# An antibody Fv against an enterobacterial fimbrial protein

The surface this antibody covers on its target, a fimbrial protein from Enterobacterales, has two main parts. One is a strand that runs into a cluster of acidic residues, and the other is a proline-containing loop flanked by aromatic side chains. An arginine and an asparagine on a further strand add polar groups to the site.

Target sequence: MSTNYVIQPLETVTVWDDAEPIIPTVSKSVIVTNNGETKLEVVNYWAPPSHVFYPDTTYWVEPNDTIIVQAPERSFYYYRVNVTNSDDTKVGAAIVEILD

Starting design: VH: QVQLVQSGAEVKKPGASVKVSCKGSGYTFTTYYIHWVRQAPGQRLEWIGEINPFKGKAKYNQKFKGRVTLTVDISASTAYMELSSLRSEDTAVYYCARADTMENYSLGIWGQGTLVTVSS VL: DVVMTQSPLSLPVTPGEPASISCRSSQSLLDEFGNLSLNWYLQKPGQSPQLLIYGASNRASGVPDRFSGSGSGTDFTLKISRVEAEDVGVYYCMQLFNGLGTFGQGTKVEIK

This is the structural model for those sequences.
């Protein structure tokens, strides 16, 4: 299943949020397709129980490109994938699918 | 322009339920957790619970577990707190607050509060 | 359950003088990455609470530099270097850790 996102100029949206604060879990792979006209920044993050996020990997996604943010090899209390529209004037768009 | 706007004051009888709404605007609703906090007249702030609007998953202060339910309506960018089996000691101002999720995990944006009065 | 204990509960102050508020937690609020899950809020009369300090020592946006936070583990302090009339209200420490939150009792700061 996929979700469509409209992302305002310079806006960051969370497209995946896996939060198991009692027992850390291994998360899932996330497919991001840029179906808009702007360049997108995709970053995955992890956090300890304090919920302070640390970045792991940054991906740049050009219009019409697709990337896969692979499921992390480790378990975390919190795991998040964010998509940022890097354009300061144009609206961006993404189609996101979570792999089981 | 980030705002949380809550529903209006409510007067309830003991044993009833109340559902308070909290509408977020000016930000992406699913990116930020919503917390609920109450304050009885002259009393301290009391944490009720939090909800992850992305998954719709809530955690509760054990004191309220079984009587409080936190939900979201993503399409309406609105969080709800429902408190059942109301008693007079539940008379309080109920706040929603948005947690910052990246640089810190603190309650940076607060709603205006909703007075719930429980009286026979 | 984490218990948060503030002292004093009432703090009459003279404008221009410093003020200090203590907060103690029943458990360490320090994680293995060096993060402290202790925040400070001010509730001015008739208003919603507002964030002053996050992570024990970081001022929130728009908070004057006369406010400072410090502490470690279980003992935390909020200081106001020079109290102004607009600083009256109730100050709360709060732990927010692993999705669970607890407020201190509050410290009422008022002009004497």
């Amino acid at each position: 299943m996929s979700t469509n996102y409209v992302i305002q100029p310079l806006e960051t949206v969370t497209v995946w949020d896996d939060a198991e604060p009692i027992i850390p879990t291994v998360s899932k792979s996330v497919i991001v397709t840029n179906n808009g006209e702007t360049k997108l920044e995709v970053v995955n993050y992890w956090a300890p129980p304090s919920h302070v996020f640390y970045p792991d990997t940054t991906y740049w996604v050009e219009p019409n490109d697709t990337i896969i943010v692979q499921a992390p090899e480790r378990s975390f209390y919190y795991y998040r994938v964010n998509v940022t529209n890097s354009d300061d004037t144009k609206v961006g768009a993404a189609i996101v699918e979570i792999l089981d | 322009q980030v705002q949380l706007v809550q529903s209006g004051a409510e007067v309830k009888k003991p044993g009833a339920s109340v559902k308070v709404s909290c509408k977020g605007s000016g930000y992406t609703f699913t990116t930020y957790y919503i917390h609920w906090v109450r304050q009885a007249p002259g009393q301290r702030l009391e944490w009720i619970g939090e909800i992850n609007p992305f998954k719709g998953k809530a955690k509760y202060n054990q004191k309220f577990k079984g009587r409080v339910t936190l939900t979201v309506d993503i399409s309406a960018s609105t969080a709800y707190m429902e408190l059942s089996s109301l008693r007079s000691e539940d008379t309080a101002v109920y706040y929603c607050a948005r947690a910052d999720t990246m640089e810190n995990y603190s309650l940076g944006i607060w709603g205006q509060g909703t007075l719930v009065t429980v009286s026979s | 359950d984490v218990v948060m204990t503030q002292s004093p509960l009432s703090l009459p102050v003279t404008p221009g003088e410093p003020a200090s508020i203590s907060c103690r937690s029943s458990q360490s609020l320090l994680d293995e990455f060096g993060n402290l899950s202790l925040n400070w809020y001010l509730q001015k009369p008739g208003q919603s609470p507002q964030l002053l300090i996050y992570g024990a020592s970081n001022r929130a946006s728009g908070v004057p530099d006369r406010f400072s936070g410090s502490g470690s583990g279980t003992d935390f302090t909020l200081k106001i270097s020079r109290v102004e009339a607009e600083d009256v209200g109730v100050y709360y420490c709060m732990q927010l850790f692993n999705g669970l939150g607890t407020f201190g009792q509050g410290t009422k700061v008022e002009i004497k």

All structures and binding effects here are computational predictions, with no experimental measurement behind them. Binder residues are marked HC (heavy chain) or LC (light chain) and numbered sequentially along each chain, not by an antibody scheme.

At the start, the first two HC binding loops lie along target Glu11 to Pro21. The third HC loop and the LC meet target Tyr45 to Tyr54, while HC Thr31 and Thr101 hydrogen-bond to target Arg80.

## Trial 1: HC phenylalanine 54 to methionine, HC tyrosine 105 to glycine

With HC Met54 and Gly105, predicted binding is down against the running best, which remains the starting design. HC Phe54 lies along target Thr14 to Asp17, and HC Tyr105 rests against target His51. Both rings are removed, but the variant cannot be placed reliably, so this trial does not show which loss matters.

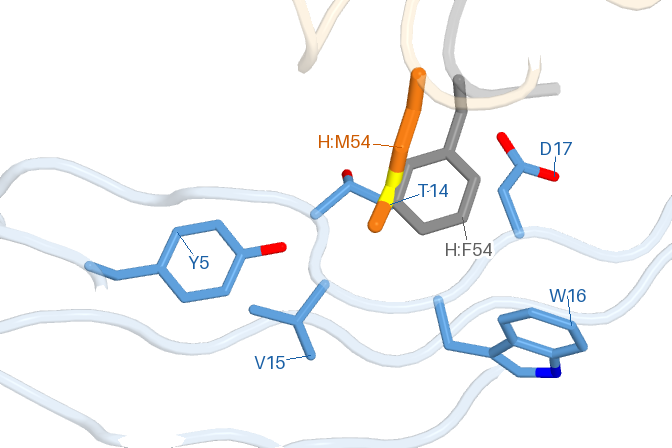
HC phenylalanine 54 to methionine beside target Thr14 to Asp17, with the old side chain gray, the new one orange and target residues blue. Each close-up shows one of several predicted models, with close polar atoms joined by dashes; the text counts only contacts that most of the models share.

## Trial 2: LC phenylalanine 33 to leucine

The LC Leu33 variant is predicted to bind about as strongly as the running best. Leucine meets the same target residues as phenylalanine: Trp46, Pro48 and Tyr54. This patch seems to accept a nonpolar partner without requiring a ring. The edit is not carried forward.

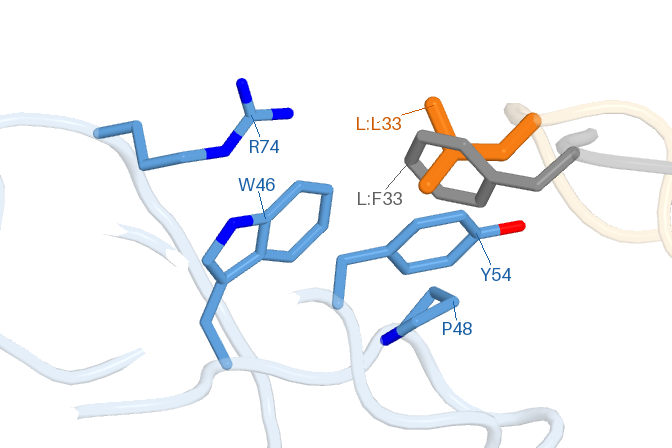
LC phenylalanine 33 to leucine, with target Trp46, Pro48 and Tyr54.

## Trial 3: HC lysine 55 to arginine, HC methionine 102 to leucine, HC tyrosine 105 to glycine

Next to the running best, this triple variant is predicted to bind far better, and all three edits are kept. HC Lys55 touches target Trp16 and Asp17 and forms a salt bridge with Asp18. Arginine stays against target Asp17 and hydrogen-bonds to its backbone. HC Leu102 keeps methionine's contact with target Tyr45 and Phe53, though without the backbone hydrogen bond in this model. HC Gly105 gives up the contact with target His51.

Elsewhere, hydrogen bonds to target Glu11 and Tyr54 appear, while a salt bridge to Glu20 and a hydrogen bond to Arg80 disappear. These exchanges do not readily explain so large a gain, and no single edit can take the credit.

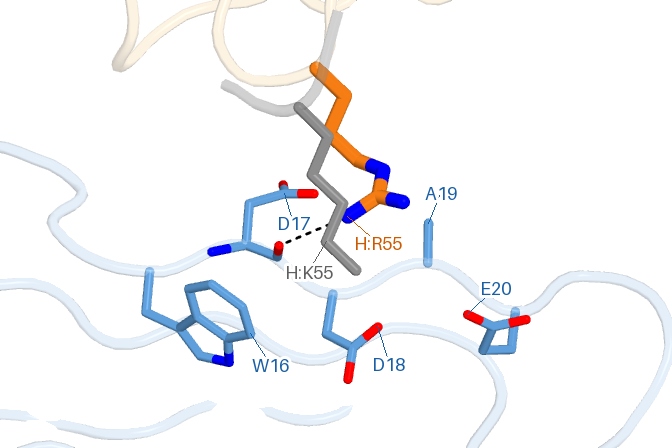
HC lysine 55 to arginine, with target Trp16 to Glu20.

## Trial 4: HC threonine 31 to tyrosine, LC phenylalanine 33 to isoleucine, LC glycine 99 to asparagine

With these edits, predicted binding falls far below the running best, and none is kept. HC Thr31 sits against target Val13 and Thr14, hydrogen-bonds to the Thr14 backbone and reaches Arg80 through its own backbone. LC Phe33 covers the aromatic patch, and LC Gly99 grazes target His51. Added bulk at HC 31 or LC 99 may crowd the interface, but there is no dependable model of the new complex.

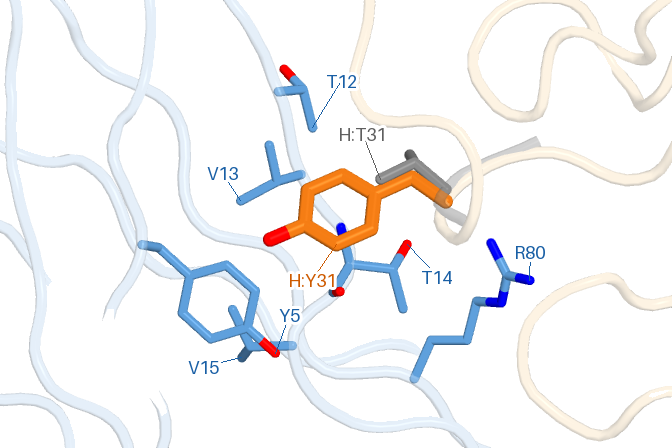
HC threonine 31 to tyrosine, laid onto the earlier pose, with target Val13, Thr14 and Arg80.

## Trial 5: HC asparagine 104 to serine, LC leucine 96 to serine

The binder with both serines is predicted to bind more strongly than the running best, and replaces it. HC Asn104 only brushes target Val52, whereas serine settles against His51. LC Ser96 lightly touches target Ser50, where leucine has no lasting contact. Nearby, HC Thr101 trades contact with target Phe53 for hydrogen bonds to Arg80 and Asn82. The smaller side chains may let the third HC loop seat better, though their separate contributions are unknown.

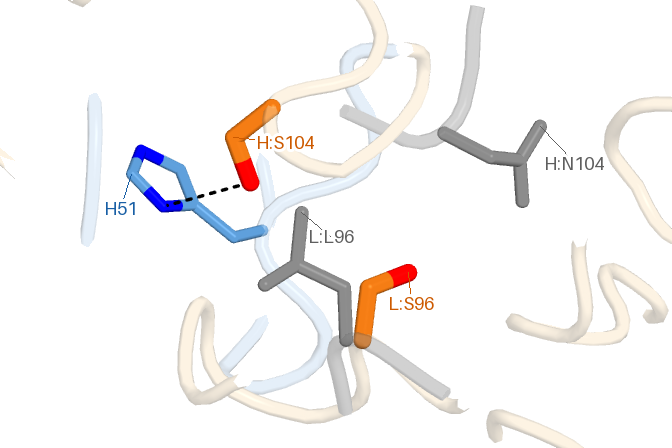
HC asparagine 104 to serine and LC leucine 96 to serine near target His51, with the old binder laid onto the new pose.

## Trial 6: HC threonine 30 to glutamate, HC phenylalanine 54 to leucine, LC asparagine 98 to valine

Compared with the running best, this variant is predicted to bind far worse and is dropped. HC Thr30 hardly reaches target Arg80, but HC Phe54 covers the strand, and LC Asn98 lies against target Pro49 and pairs backbone to backbone with Ser50. The edits may thus disturb both halves of the site, although the new contacts cannot be assigned.

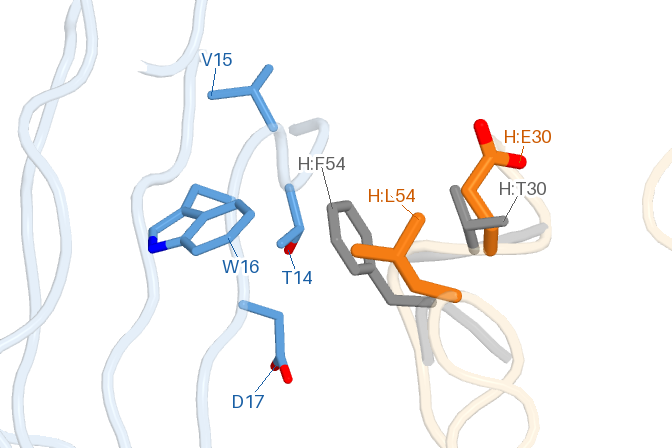
HC phenylalanine 54 to leucine and threonine 30 to glutamate, laid onto the earlier pose, with target Thr14 to Asp17.

## Trial 7: HC threonine 31 to methionine

With HC Met31 alone, predicted binding is sharply down against the running best, so threonine stays. Methionine touches target Thr12 and abandons threonine's contacts with Val13, Thr14 and Arg80. Hydrogen bonds to target Glu11, Ser50 and Asn82 also go, though one to His51 appears. The long side chain lacks a hydroxyl and probably cannot sit as close to the strand.

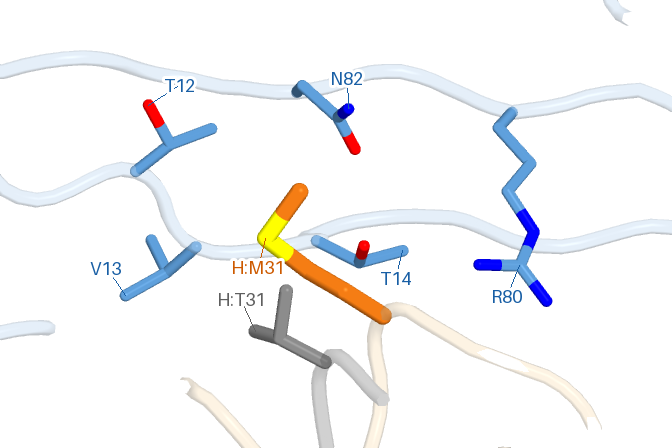
HC threonine 31 to methionine, with target Thr12 to Thr14 and Arg80.

## Trial 8: HC threonine 101 to tyrosine, LC aspartate 31 to isoleucine, LC glycine 99 to serine

This binder is predicted to bind much more weakly than the running best and is set aside. HC Thr101 hydrogen-bonds to target Arg80 and Asn82, LC Asp31 does so to target Ser50 and Tyr54, and LC Gly99 skims the target loop. No trustworthy pose emerges. Plausibly, a bulky tyrosine and a nonpolar isoleucine disrupt these polar links.

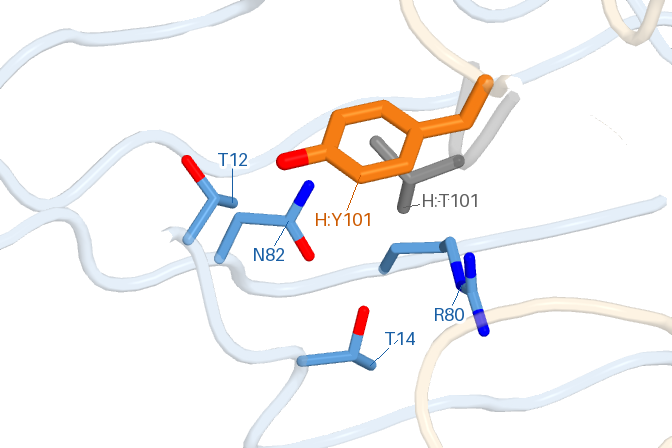
HC threonine 101 to tyrosine, laid onto the earlier pose, with target Arg80 and Asn82.

## Trial 9: HC threonine 30 to glutamate, HC threonine 31 to glutamine, LC phenylalanine 33 to methionine

Beside the running best, this variant is predicted to bind far worse and is not kept. Its placement is uncertain. Losing the hold of HC Thr31 on the strand is a likely cause, given trial 7. The new charge at HC 30 and the flexible side chain at LC 33 may also contribute.

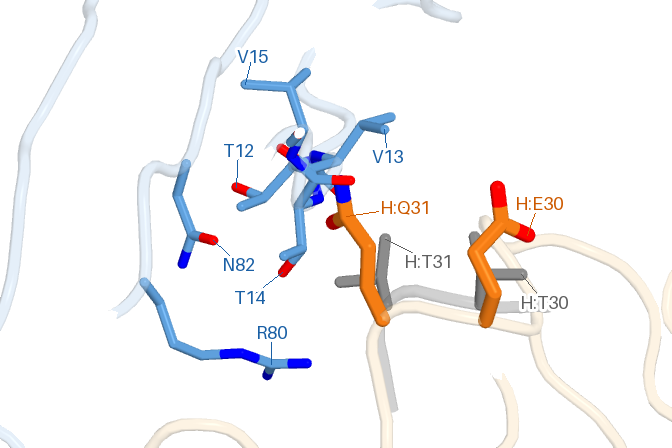
HC threonine 31 to glutamine and threonine 30 to glutamate, laid onto the earlier pose, with target Thr12 to Val15 and Arg80.

## Trial 10: HC phenylalanine 54 to lysine, HC leucine 102 to methionine

With HC Lys54 and Met102, predicted binding drops far below the running best, and both are discarded. Lysine replaces a flat ring on the strand with a flexible, charged chain. Methionine replaces a leucine that touches target Tyr45 and Phe53 and by now also bonds to the Phe53 backbone. The complex is not modelled reliably, and either edit could be responsible.

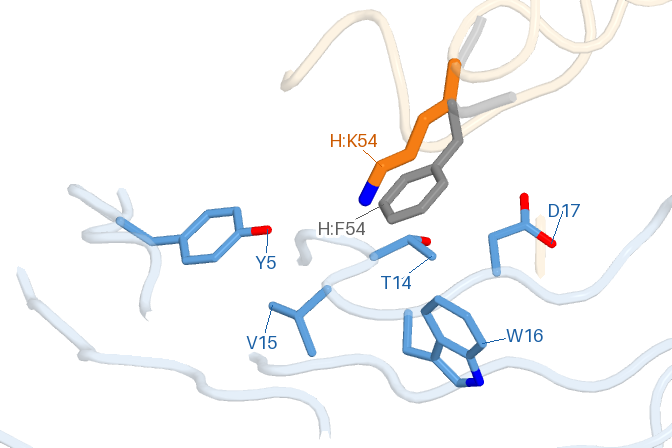
HC phenylalanine 54 to lysine, with target Thr14 to Asp17.

## Trial 11: HC leucine 102 to methionine, LC serine 37 to asparagine

The binder with HC Met102 and LC Asn37 is predicted to bind much more weakly than the running best, which stands. Locally, little explains this: methionine keeps leucine's contacts, and asparagine turns a faint touch on target Ser50 into a hydrogen bond. Farther away, HC Thr31 no longer presses against target Val13 and Thr14, so a shift along the strand may be the cost.

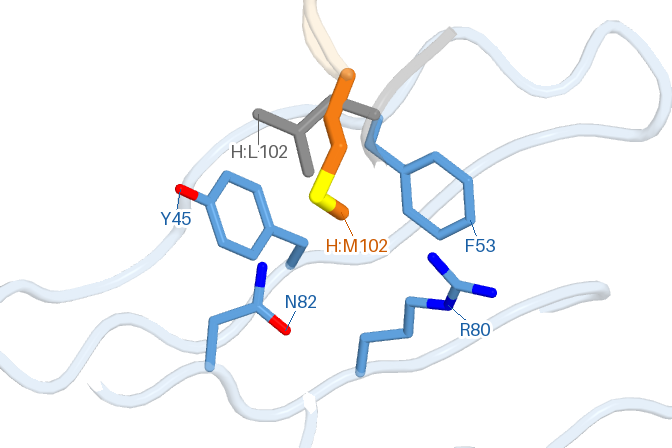
HC leucine 102 to methionine, with target Tyr45 and Phe53.

## Trial 12: HC phenylalanine 54 to methionine

Next to the running best, the HC Met54 variant is predicted to bind worse, so phenylalanine stays. Methionine still spans target Thr14 to Asp17, but neighbouring HC Arg55 loses its packing against target Asp17. A rigid ring probably fits this stretch better than a flexible chain touching the same residues. This edit alone could account for the loss in trial 1.

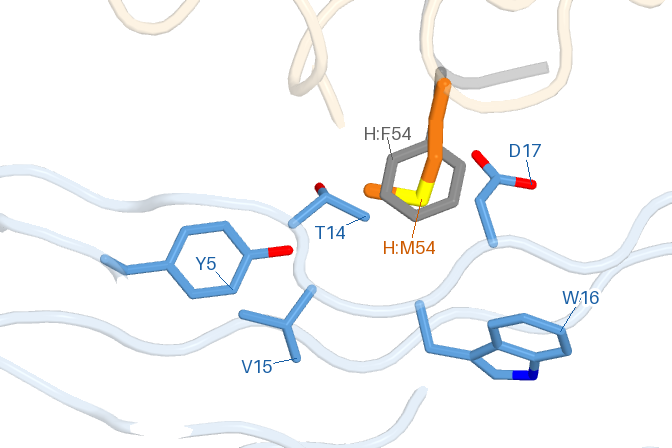
HC phenylalanine 54 to methionine, with target Tyr5 and Thr14 to Asp17.

## Trial 13: HC threonine 31 to asparagine

With HC Asn31, predicted binding is far down against the running best, and the edit is dropped. The variant finds no well-defined position on the target. Because asparagine is fairly small and can form hydrogen bonds, polarity alone seems insufficient here. Threonine's compact pairing of a hydroxyl and a methyl group may be what suits target Val13 and Thr14.

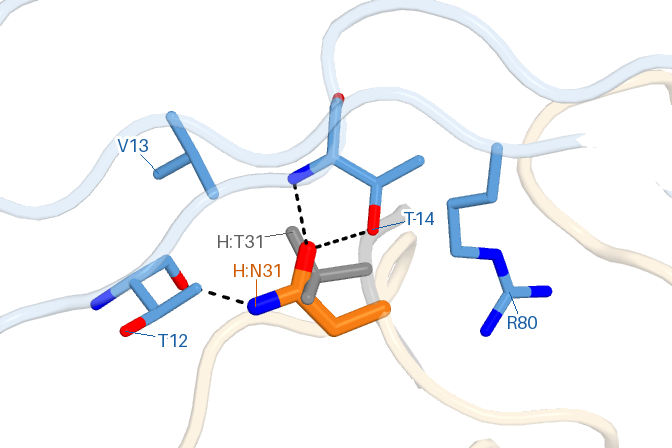
HC threonine 31 to asparagine, with target Thr12 to Thr14 and Arg80.

## Trial 14: HC threonine 31 to glutamine, HC tyrosine 33 to valine, LC serine 96 to leucine

This binder is expected to bind much more weakly than the running best and is not retained. It gives up HC Thr31, removes the HC Tyr33 side chain that both rests on and hydrogen-bonds to target His51, and restores bulk near target Ser50. The new contacts are unresolved, but earlier trials suggest that losing the threonine could suffice.

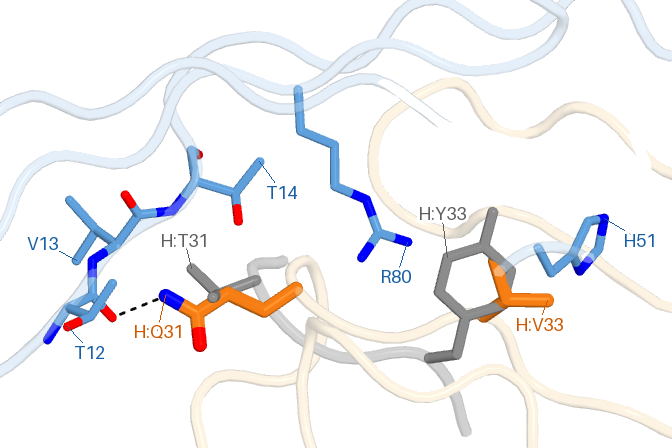
HC threonine 31 to glutamine and tyrosine 33 to valine, with target Thr14, His51 and Arg80.

## Trial 15: HC glutamate 103 to asparagine

Compared with the running best, the HC Asn103 variant is predicted to bind better and is carried forward. Glutamate just brushes target Val52, and asparagine is similarly slight in its contact with His51 and Val52, so direct contacts do not explain the gain. Removing a negative charge may help against an acidic target.

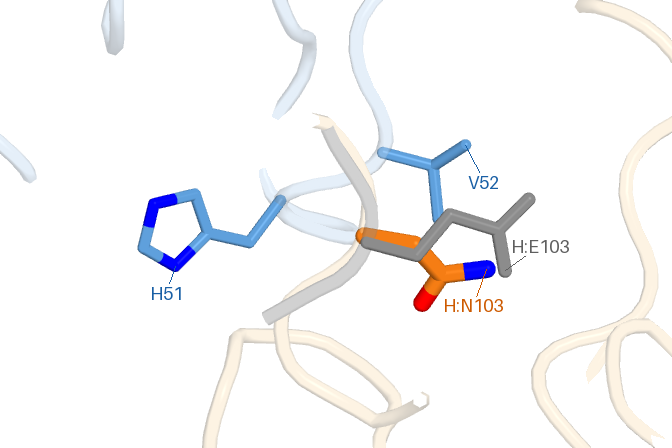
HC glutamate 103 to asparagine, with target His51 and Val52.

## Trial 16: HC phenylalanine 54 to leucine, HC arginine 55 to lysine

With HC Leu54 and Lys55, predicted binding falls steeply from the running best, and neither is kept. Of the stretch that phenylalanine covers, leucine reaches only target Trp16. HC Arg55 by now forms salt bridges with target Asp18 and Glu20. Lysine keeps the former and the hydrogen bond to the Asp17 backbone, but misses Glu20. Both reduced packing and reduced charge pairing may contribute.

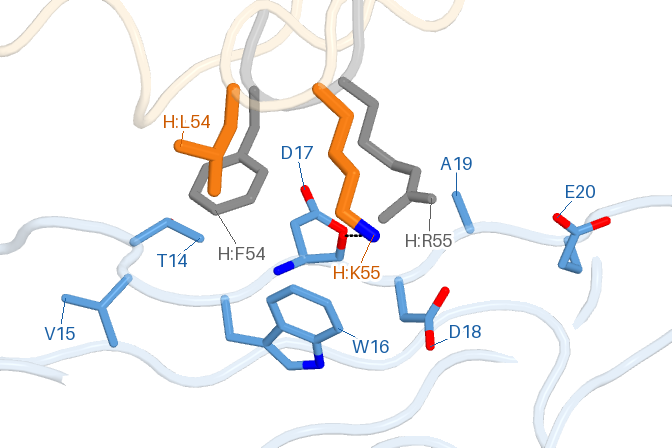
HC arginine 55 to lysine and phenylalanine 54 to leucine, with target Thr14 to Glu20.

## Trial 17: HC arginine 55 to tyrosine

The HC Tyr55 binder is predicted to bind much more weakly than the running best, so arginine stays. Tyrosine preserves the contacts with target Asp17 but cannot form salt bridges with Asp18 and Glu20. HC Tyr33 also loses its hydrogen bond to target His51. This single edit suggests that positive charge matters beside the acidic cluster.

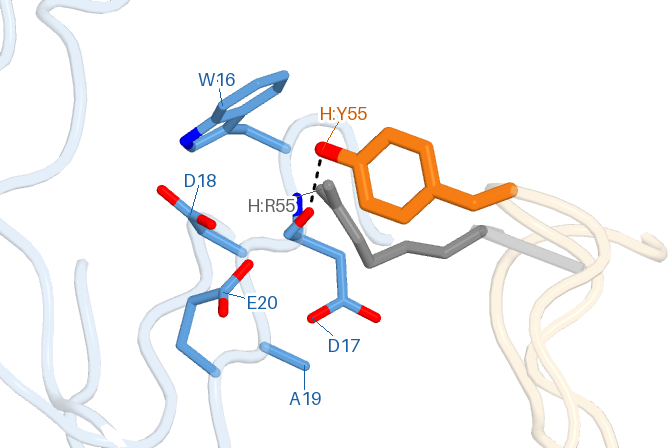
HC arginine 55 to tyrosine, with target Asp17, Asp18 and Glu20.

## Trial 18: HC tyrosine 33 to phenylalanine, HC phenylalanine 54 to lysine, HC serine 104 to aspartate

Next to the running best, this variant is predicted to bind far worse and is dropped. HC Phe33, lacking the hydroxyl, scarcely meets target His51. HC Lys54 hydrogen-bonds to target Tyr5 and the Thr14 backbone but leaves Trp16 and Asp17. HC Asp104 gains hydrogen bonds to target His51 and a salt bridge with Arg80, while HC Thr31 and Thr101 lose hydrogen bonds to that arginine. The new polar contacts apparently do not repay those lost.

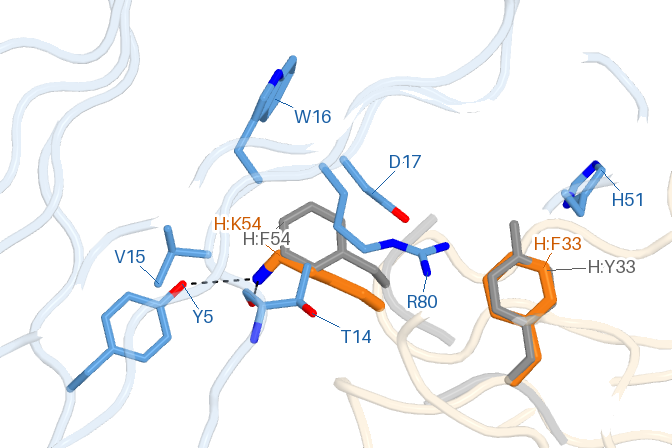
HC phenylalanine 54 to lysine and tyrosine 33 to phenylalanine, with target Tyr5, Thr14 to Asp17, His51 and Arg80.

## The final design and what the target wants

The best design comes from trial 15 and is predicted to bind far better than the start, with a confidently modelled interface. It carries HC Arg55, Leu102, Asn103, Ser104 and Gly105, together with LC Ser96.

Final design: VH: QVQLVQSGAEVKKPGASVKVSCKGSGYTFTTYYIHWVRQAPGQRLEWIGEINPFRGKAKYNQKFKGRVTLTVDISASTAYMELSSLRSEDTAVYYCARADTLNSGSLGIWGQGTLVTVSS VL: DVVMTQSPLSLPVTPGEPASISCRSSQSLLDEFGNLSLNWYLQKPGQSPQLLIYGASNRASGVPDRFSGSGSGTDFTLKISRVEAEDVGVYYCMQSFNGLGTFGQGTKVEIK

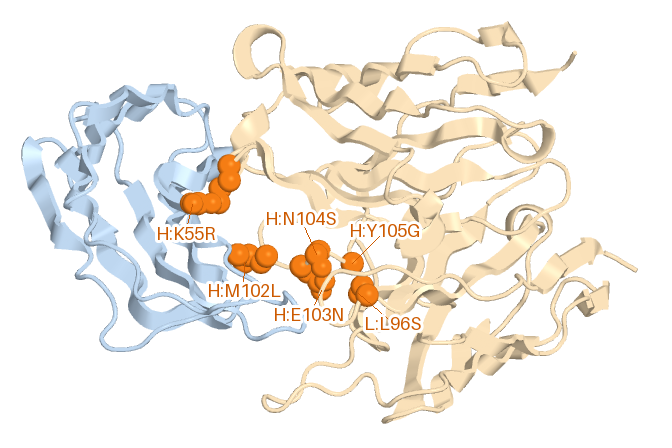
The final complex, with the target pale blue, the binder pale orange and side chains that differ from the start as orange spheres.

Along the target strand, the predictions favor a compact threonine at HC 31 against Val13 and Thr14, a phenylalanine ring at HC 54 over Thr14 to Asp17, and an arginine at HC 55 facing Asp18 and Glu20. Single edits support each of these preferences.

Around the target loop, they favor nonpolar side chains on the aromatic patches: leucine at HC 102, and phenylalanine or leucine at LC 33. Small or neutral residues suit HC 103 to 105, though only HC Asn103 is tested alone. HC Tyr33, HC Thr101, LC Asp31 and LC Asn98 supply hydrogen bonds that appear worth preserving, on the weaker evidence of combined edits.

The predictions disfavor larger side chains at HC 31, loss of the ring at HC 54, loss of the positive charge at HC 55, and new polar contacts gained at the expense of close packing along the strand.